# Mutating an antibody Fv against the GntR-type domain of GgaR

A glutamate, flanked by leucine and histidine, marks a loop in the GntR-type helix-turn-helix domain of the *Escherichia coli* transcriptional regulator GgaR. This loop and the neighbouring helices formed the target site for an antibody Fv. All structures and binding outcomes described here were computed rather than measured.

Target sequence: TPLYIKFAETVKNAVRSGVLEHGNILPGERDLSQLTGVSRITVRKAMQALEEEGVVTRSRGYGTQINNI

Starting Fv: VH: QVQLVESGGGVVRPGRSLRLSCAASGFTFSSYSMNWVRQAPGKGLEWVAYIGYDGSRKYYRDSVKGRFTISRDDSKNTLYLQMNSLRTEDTAVYYCARFPRGLVLPPNDDYDKDVWGLGTTVTVSS VL: DIVMTQSPLSLSVTPGEPASISCRSSQSLFDGNVFILLDWYLQKPGHSPQLLIYLVSKRFSGVPDRFSGSGSGTEYTLKISRVEAEDVGVYYCMQKSPWPRTFGQGTKLEIK

Predicted starting complex, target first:
Amino acid sequence: TPLYIKFAETVKNAVRSGVLEHGNILPGERDLSQLTGVSRITVRKAMQALEEEGVVTRSRGYGTQINNI
Amino acid sequence: QVQLVESGGGVVRPGRSLRLSCAASGFTFSSYSMNWVRQAPGKGLEWVAYIGYDGSRKYYRDSVKGRFTISRDDSKNTLYLQMNSLRTEDTAVYYCARFPRGLVLPPNDDYDKDVWGLGTTVTVSS
Amino acid sequence: DIVMTQSPLSLSVTPGEPASISCRSSQSLFDGNVFILLDWYLQKPGHSPQLLIYLVSKRFSGVPDRFSGSGSGTEYTLKISRVEAEDVGVYYCMQKSPWPRTFGQGTKLEIK
């Protein structure tokens, strides 16, 4: 399983359990890479996949927000 | 100003019940998940319970599971903790708390800061 | 449950000198989580706790830059580069990312 898919699944599991909630704002890609130890390219792919699935929305100037799912 | 005010504490014998209330003001209560945290005399902080912003998720520390029920009434901006079958080890100051929502936010600190009440004291003794 | 163990439990510091407080988790906080949701709180005498650091290393708004946080895996550290009299109180780490949420036992900081 590609690492960006495992990353995206981890985010979705956090949302399902309530660790991350609707309206939470995620750190940006550079901060996420630093916090997790995952390459910035992998983080970008994971965030793009999450956005395509409707799990997050990118908000200009305010970062990436967890959607209601 | 953002504020949380607890009430409902008291002195009771083991096996009895108490209901704590936490009145919220100065923020959109229905947008925030809420927690109860307690502190026994001379001891550290202990997380007790959580309720999600929409009330659908509830989590409890194991030692209170089955005895305590967290709930919220958004029309009254009030958080509750129903405490049944109280034990002497439940003796503590109980705080209601709003933990920060945002992980990385632009500027406004009043809406993102943690908010704690001053606490209400529960004493369970025979 | 994740046990958070703080060290030292008590610390006496001369004003202007540095202080360091560690927090160890009983298992890695990366397991099952993308983010390390580890906070540091200060409870000043007679007050409710207040947030200092979130996400391991992010200073909350209004917190002086003499406070810093670091760590990963099972080891986390709060540092105060120059302790001031207003810094007295009990410091707690808290993990928020597996349920249930758990605090460390606290570190009391006093001025010599």
């Amino acid at each position: 399983t590609p690492l960006y898919i495992k990353f995206a699944e981890t985010v979705k599991n956090a949302v399902r359990s309530g660790v991350l909630e609707h309206g939470n704002i995620l750190p940006g890609e550079r901060d996420l890479s630093q916090l997790t130890g995952v390459s910035r390219i992998t983080v970008r792919k994971a965030m793009q996949a999450l956005e395509e699935e409707g799990v997050v929305t990118r908000s200009r100037g305010y970062g990436t927000q967890i959607n209601n799912i | 100003q953002v504020q949380l005010v607890e009430s409902g504490g008291g002195v009771v014998r083991p096996g009895r019940s108490l209901r704590l209330s936490c009145a919220a003001s100065g923020f959109t209560f229905s947008s925030y998940s809420m927690n109860w945290v307690r502190q026994a005399p001379g001891k550290g902080l202990e997380w007790v319970a959580y309720i999600g912003y929409d009330g659908s998720r509830k989590y409890y520390r194991d030692s209170v599971k089955g005895r305590f029920t967290i709930s919220r009434d958004d029309s009254k901006n009030t958080l509750y903790l129903q405490m049944n079958s109280l034990r002497t080890e439940d003796t503590a100051v109980y705080y209601c708390a709003r933990f920060p929502r945002g992980l990385v936010l632009p500027p406004n600190d009043d809406y993102d800061k943690d908010v704690w009440g001053l606490g209400t004291t529960v004493t369970v003794s025979s | 449950d994740i046990v958070m163990t703080q060290s030292p439990l008590s610390l006496s510091v001369t004003p202007g000198e540095p202080a360091s407080i560690s927090c160890r988790s009983s298992q890695s906080l990366f397991d099952g989580n993308v983010f390390i949701l580890l906070d540091w709180y200060l409870q000043k005498p007679g007050h409710s706790p207040q947030l200092l650091i979130y996400l391991v290393s992010k200073r909350f708004s209004g917190v002086p830059d003499r406070f810093s946080g670091s760590g990963s895996g099972t080891e986390y550290t709060l540092k105060i580069s120059r302790v001031e009299a207003e810094d007295v109180g009990v410091y707690y780490c808290m993990q928020k990312s597996p349920w249930p949420r758990t605090f460390g036992q606290g570190t009391k900081l006093e001025i010599k």

Antibody residues are labelled HC (heavy chain) or LC (light chain) and numbered sequentially along each chain; residues without a chain label belong to the target. Initially, HC Ser33 and HC Tyr50 hydrogen-bonded to the glutamate, Glu21, while CDR-H3 and CDR-L1 lay against largely nonpolar surface.

## 1. LC Phe30 to Asn

LC Phe30 to Asn, in CDR-L1, was predicted to enhance affinity and was carried forward. The ring had rested on Thr36, whereas asparagine found no lasting partner. The pose shifted, bringing HC Tyr53 against Glu21 and into a hydrogen bond with the His22 backbone, so the benefit may have been indirect.

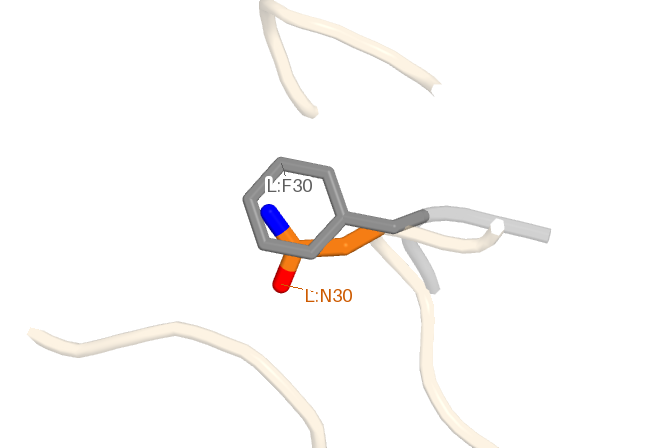
LC Phe30 to Asn is overlaid on the new pose, old side chain gray and new orange, with no target residue (otherwise blue) near enough to draw. These views use one predicted model apiece and draw its polar contacts as dashes; the text follows the consensus of the predictions, so the two can differ.

## 2. LC Leu55 to Trp and LC Trp99 to Asp

With LC Leu55 to Trp and LC Trp99 to Asp, predicted binding ended up about as before, and neither was kept. The new CDR-L2 tryptophan reached Thr36 as well as Leu35. In CDR-L3, aspartate merely grazed Ser17, giving up a backbone hydrogen bond there and packing against Val19. Gain and loss may have cancelled in the shifted pose.

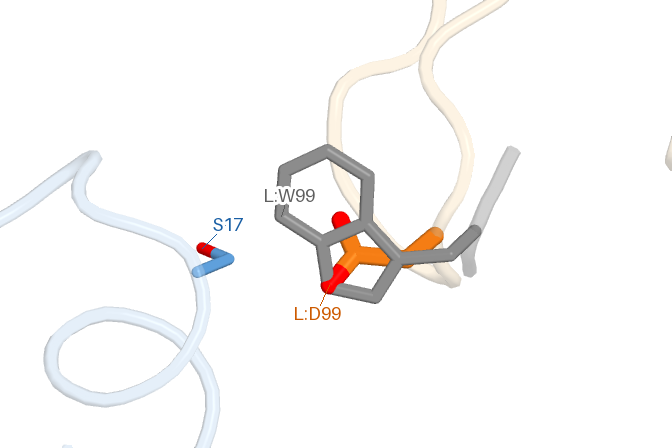
LC Trp99 to Asp is overlaid on the new pose beside target Ser17.

## 3. LC Val34 to Thr

LC Val34 to Thr would be expected to compromise binding severely, and was discarded. This CDR-L1 valine had packed against Lys6 and Phe7, its backbone hydrogen-bonding to Thr10. The variant could not be placed reliably on the target, leaving no contacts to explain the loss.

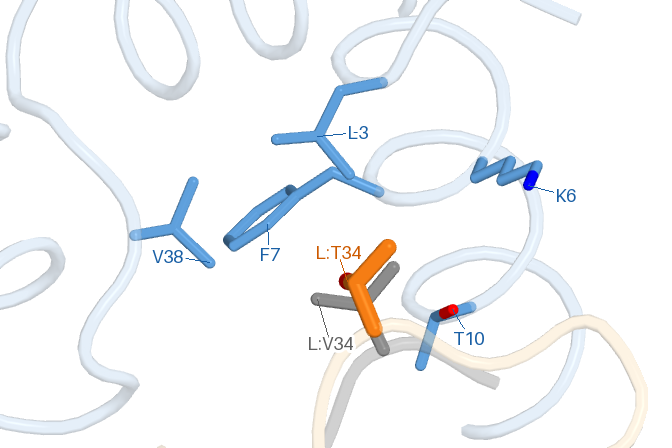
LC Val34 to Thr is shown with target Leu3, Lys6, Phe7 and Thr10.

## 4. HC Arg57 to Asn and HC Pro106 to Lys

When HC Arg57 to Asn and HC Pro106 to Lys were introduced, the modelled complex was about as tight, and the running best stood. In CDR-H2, asparagine lost arginine's contacts with Gly18 and the Arg16 backbone; in CDR-H3, neither proline nor lysine engaged the target consistently. New CDR-L1 contacts in a shifted pose may have compensated.

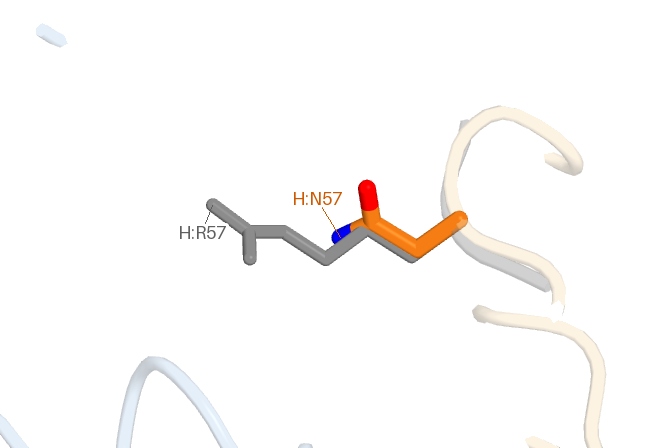
HC Arg57 to Asn is overlaid on the new pose, with no target residue close enough to show.

## 5. HC Leu103 to Phe

The binder bearing HC Leu103 to Phe fell far below the running best in predicted binding and was dropped. This CDR-H3 leucine had lain against Leu20. A rigid ring may have been too bulky there, although no dependable pose emerged to support that inference.

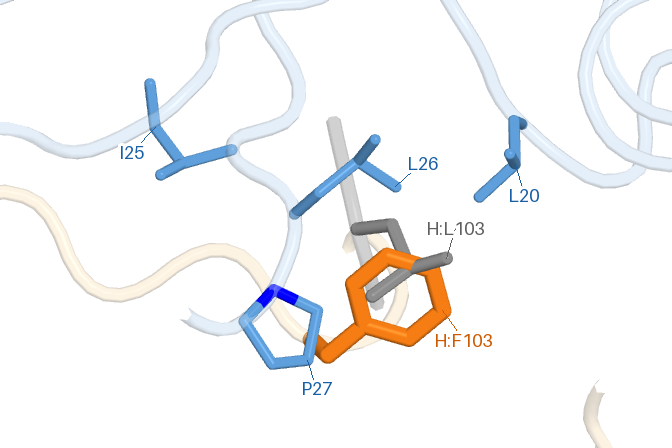
HC Leu103 to Phe is overlaid on the new pose near target Leu20, Ile25, Leu26 and Pro27.

## 6. HC Tyr50 to Lys

HC Tyr50 to Lys, in CDR-H2, was computed to be affinity-enhancing and entered the running best. Tyrosine had hydrogen-bonded to Glu21; lysine formed a salt bridge with it and a hydrogen bond to the Gly18 backbone. A flexible, positively charged side chain probably suited this acidic loop better than a neutral hydroxyl.

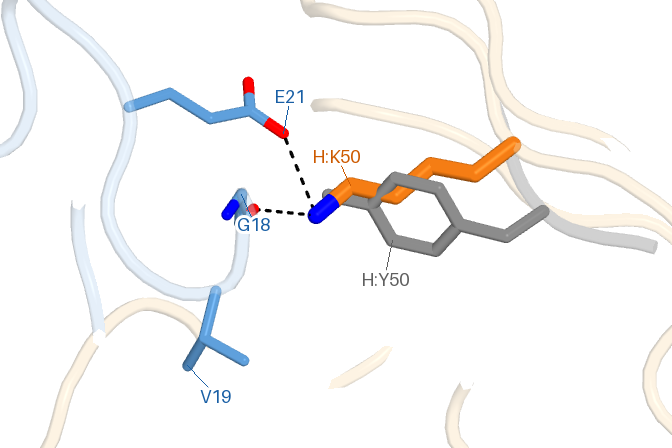
HC Tyr50 to Lys is shown with target Gly18, Val19 and Glu21.

## 7. HC Val104 to His

As for HC Val104 to His, the binder was predicted to bind about as well as before, and valine stayed. Valine had touched Pro27 and Leu35 from CDR-H3, while the more polar histidine only brushed Leu35. Neighbouring HC Leu105 took up Pro27, perhaps offsetting the loss.

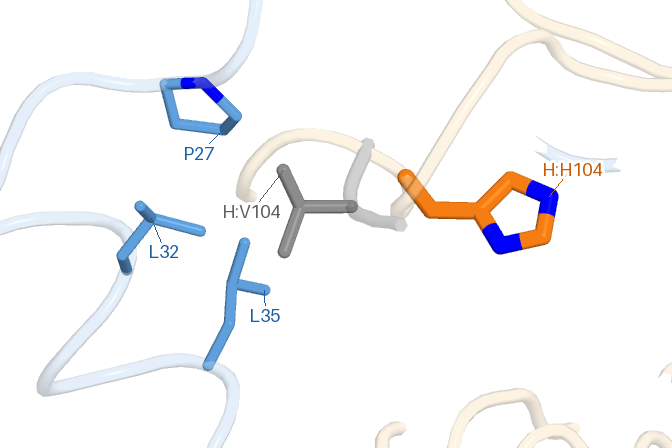
HC Val104 to His is shown with target Pro27, Leu32 and Leu35.

## 8. HC Leu103 to Ile and HC Val104 to Phe

Together, HC Leu103 to Ile and HC Val104 to Phe would be expected to improve binding, and both were adopted. Isoleucine kept Leu20 and exchanged Leu26 for Val19. Phenylalanine retained valine's partners, Pro27 and Leu35, and added Leu26, Leu32 and Thr36. Fuller coverage of this hydrophobic patch plausibly helped, although the trial did not separate the mutations.

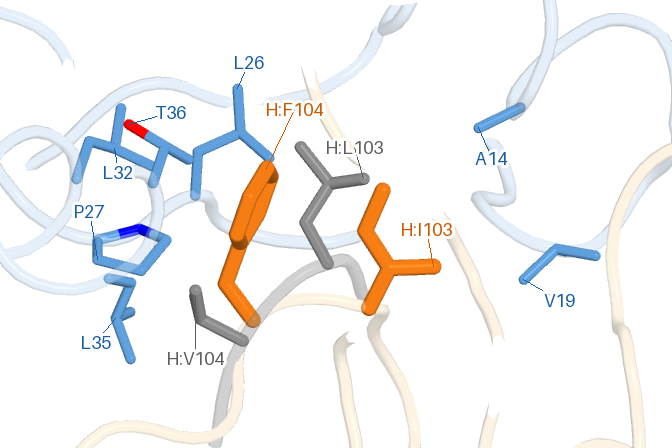
HC Leu103 to Ile and HC Val104 to Phe are shown with target Val19, Leu26, Pro27, Leu32, Leu35 and Thr36.

## 9. HC Phe104 to Tyr and LC Tyr54 to Trp

When HC Phe104 to Tyr and LC Tyr54 to Trp were introduced, the predicted complex was much weaker, and both were rejected. HC Tyr104 left Leu32, Leu35 and Thr36 and hydrogen-bonded to the Ile25 backbone. The framework tryptophan, like its predecessor, met Leu35. The contacts pointed to the heavy-chain mutation without isolating it.

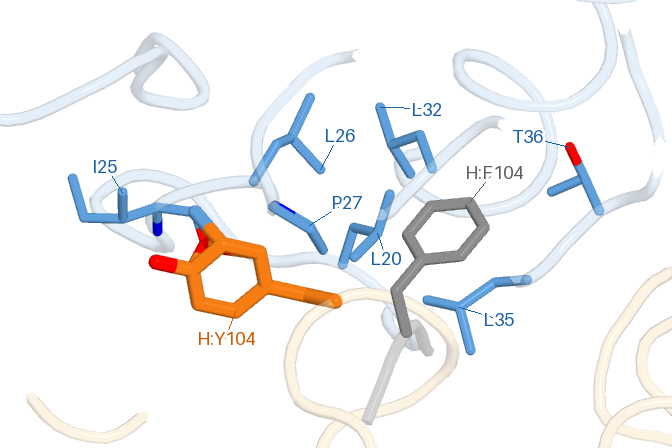
HC Phe104 to Tyr is shown with target Ile25, Leu26, Pro27, Leu32, Leu35 and Thr36.

## 10. HC Ser33 to Tyr

The binder bearing HC Ser33 to Tyr was predicted to perform like the running best and was not retained. In CDR-H1, serine's hydrogen bond to Glu21 gave way to one with His22, and the ring covered Gly18, Glu21 and His22. However, HC Lys50 lost its salt bridge, possibly cancelling the gain.

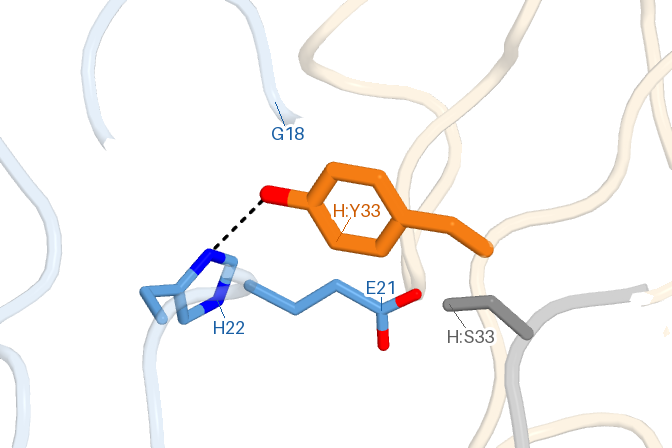
HC Ser33 to Tyr is shown with target Gly18, Glu21 and His22.

## 11. LC Asn33 to Met

LC Asn33 to Met, in CDR-L1, was computed to reduce affinity sharply and was set aside. Methionine preserved packing against Thr10 and touched Asn13, but lost the amide's hydrogen bond to it. Contacts from other binder residues to Gln34, Leu35 and Thr36 also disappeared, suggesting a disturbance beyond that bond.

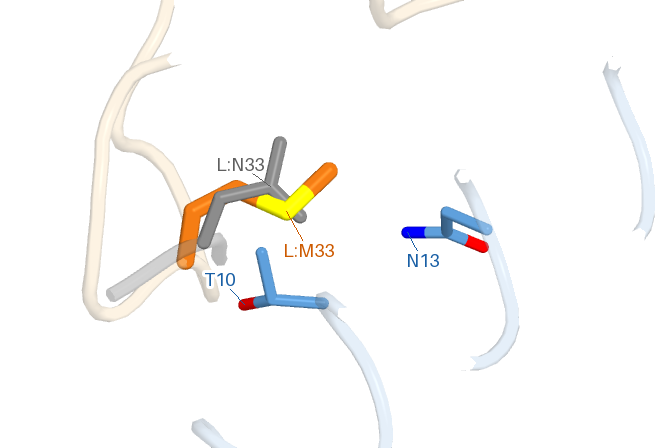
LC Asn33 to Met is shown with target Thr10 and Asn13.

## 12. HC Phe104 to Tyr

With HC Phe104 to Tyr alone, predicted binding ended up far worse, so phenylalanine remained. The ring again abandoned Leu32, Leu35 and Thr36, now hydrogen-bonding to Asn24 and the Val19 backbone. The hydroxyl, costly to bury among leucines, probably drew it toward polar partners.

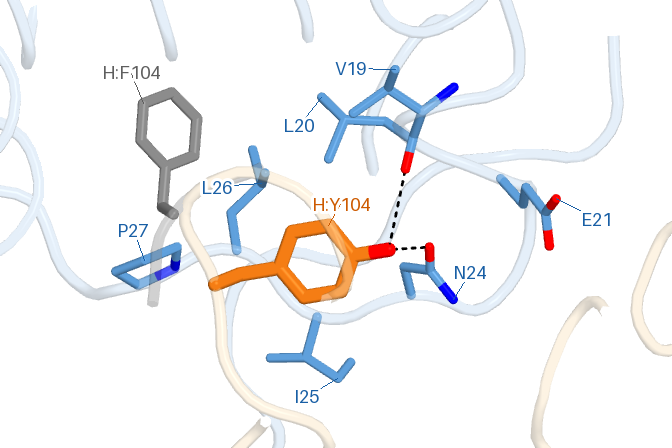
HC Phe104 to Tyr is shown with target Val19, Leu20, Asn24, Ile25, Leu26 and Pro27.

## 13. LC Val34 to Thr

If LC Val34 to Thr were made in this running best, predicted binding would be essentially untouched; valine was kept. Threonine, similar in shape, preserved the packing against Leu3, Lys6 and Phe7 and the backbone hydrogen bond to Thr10, although LC Asn33 lost its bond to Asn13. The contrast with trial 3 suggested that the intervening heavy-chain mutations had made the interface more tolerant.

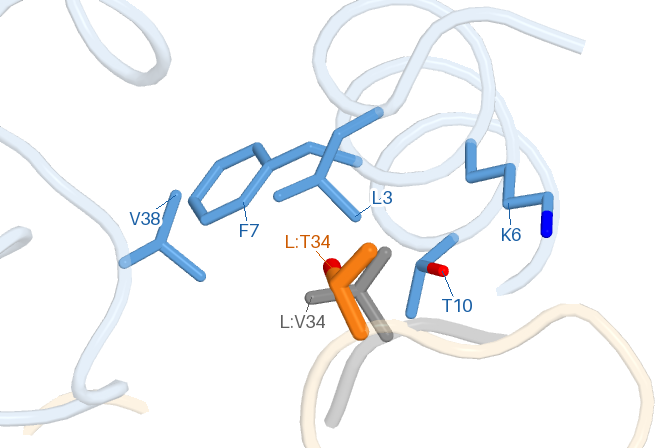
LC Val34 to Thr is shown with target Leu3, Lys6, Phe7 and Thr10.

## 14. HC Lys50 to Tyr

When HC Lys50 to Tyr was introduced, the modelled complex was far weaker, and lysine was retained. Tyrosine still hydrogen-bonded to the Gly18 backbone but could not replace the salt bridge to Glu21. As in trial 6, charge pairing seemed the likeliest explanation.

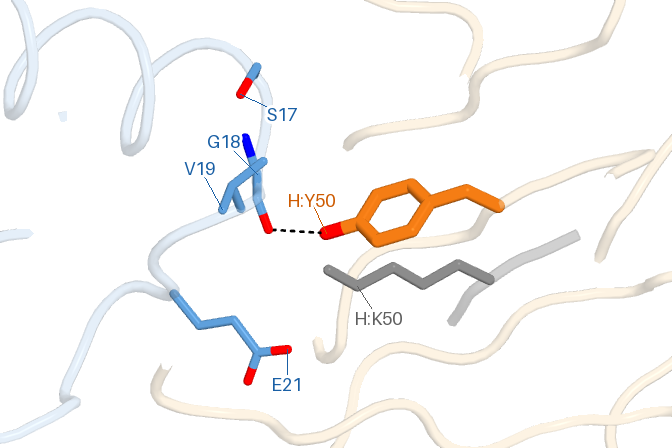
HC Lys50 to Tyr is shown with target Ser17, Gly18, Val19 and Glu21.

## 15. HC Arg57 to Leu and HC Leu105 to Pro

The binder bearing HC Arg57 to Leu and HC Leu105 to Pro roughly matched the running best in predicted binding and did not replace it. HC Leu57 traded arginine's hydrogen bond to Asn68 for packing against His22, while proline gave up only a glancing contact with Leu35. Neither original side chain appeared essential.

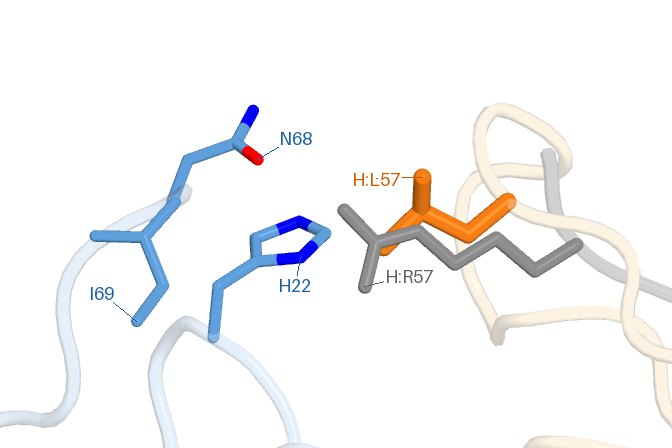
HC Arg57 to Leu is shown with target His22, Asn68 and Ile69.

## 16. HC Phe104 to Trp

HC Phe104 to Trp was predicted to be affinity-reducing and was not adopted. Tryptophan held Leu26 and Pro27 and reached Leu20 but, like tyrosine, lost Leu32, Leu35 and Thr36. The larger ring probably could not settle where phenylalanine had.

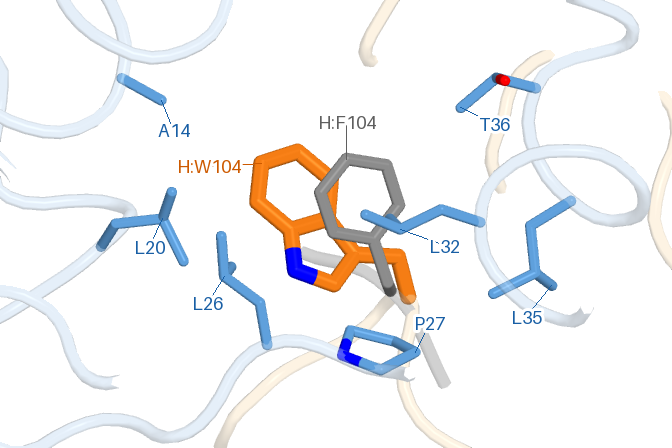
HC Phe104 to Trp is shown with target Leu20, Leu26, Pro27, Leu32, Leu35 and Thr36.

## The resulting design and the target's preferences

The overall best design came from trial 8 and combined LC Phe30 to Asn, HC Tyr50 to Lys, HC Leu103 to Ile and HC Val104 to Phe. It was predicted to bind far better than the starting Fv, with moderate confidence in the modelled interface.

Final Fv: VH: QVQLVESGGGVVRPGRSLRLSCAASGFTFSSYSMNWVRQAPGKGLEWVAKIGYDGSRKYYRDSVKGRFTISRDDSKNTLYLQMNSLRTEDTAVYYCARFPRGIFLPPNDDYDKDVWGLGTTVTVSS VL: DIVMTQSPLSLSVTPGEPASISCRSSQSLNDGNVFILLDWYLQKPGHSPQLLIYLVSKRFSGVPDRFSGSGSGTEYTLKISRVEAEDVGVYYCMQKSPWPRTFGQGTKLEIK

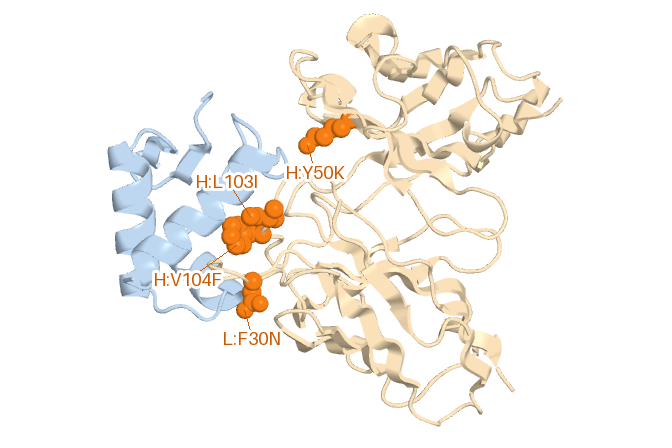
The final complex is shown with the target pale blue, the binder pale orange and the mutated side chains as orange spheres.

The predictions favored a positive charge at HC position 50, opposite Glu21, and phenylalanine at HC position 104, spanning Leu26, Pro27, Leu32, Leu35 and Thr36. They also favored a branched aliphatic residue at HC position 103, against Leu20, and asparagine at LC positions 30 and 33, the latter facing Thr10 and Asn13. Valine was the safer choice at LC position 34, where tolerance of threonine depended on the background, while HC position 57 accepted different side chains in paired mutations.

The substitutions to avoid, by these predictions, were tyrosine at HC position 50, phenylalanine at HC position 103, tyrosine or tryptophan at HC position 104, and methionine at LC position 33. Extra bulk or new hydrogen bonds brought no predicted gain when they displaced the salt bridge or moved the ring off the leucine-rich patch.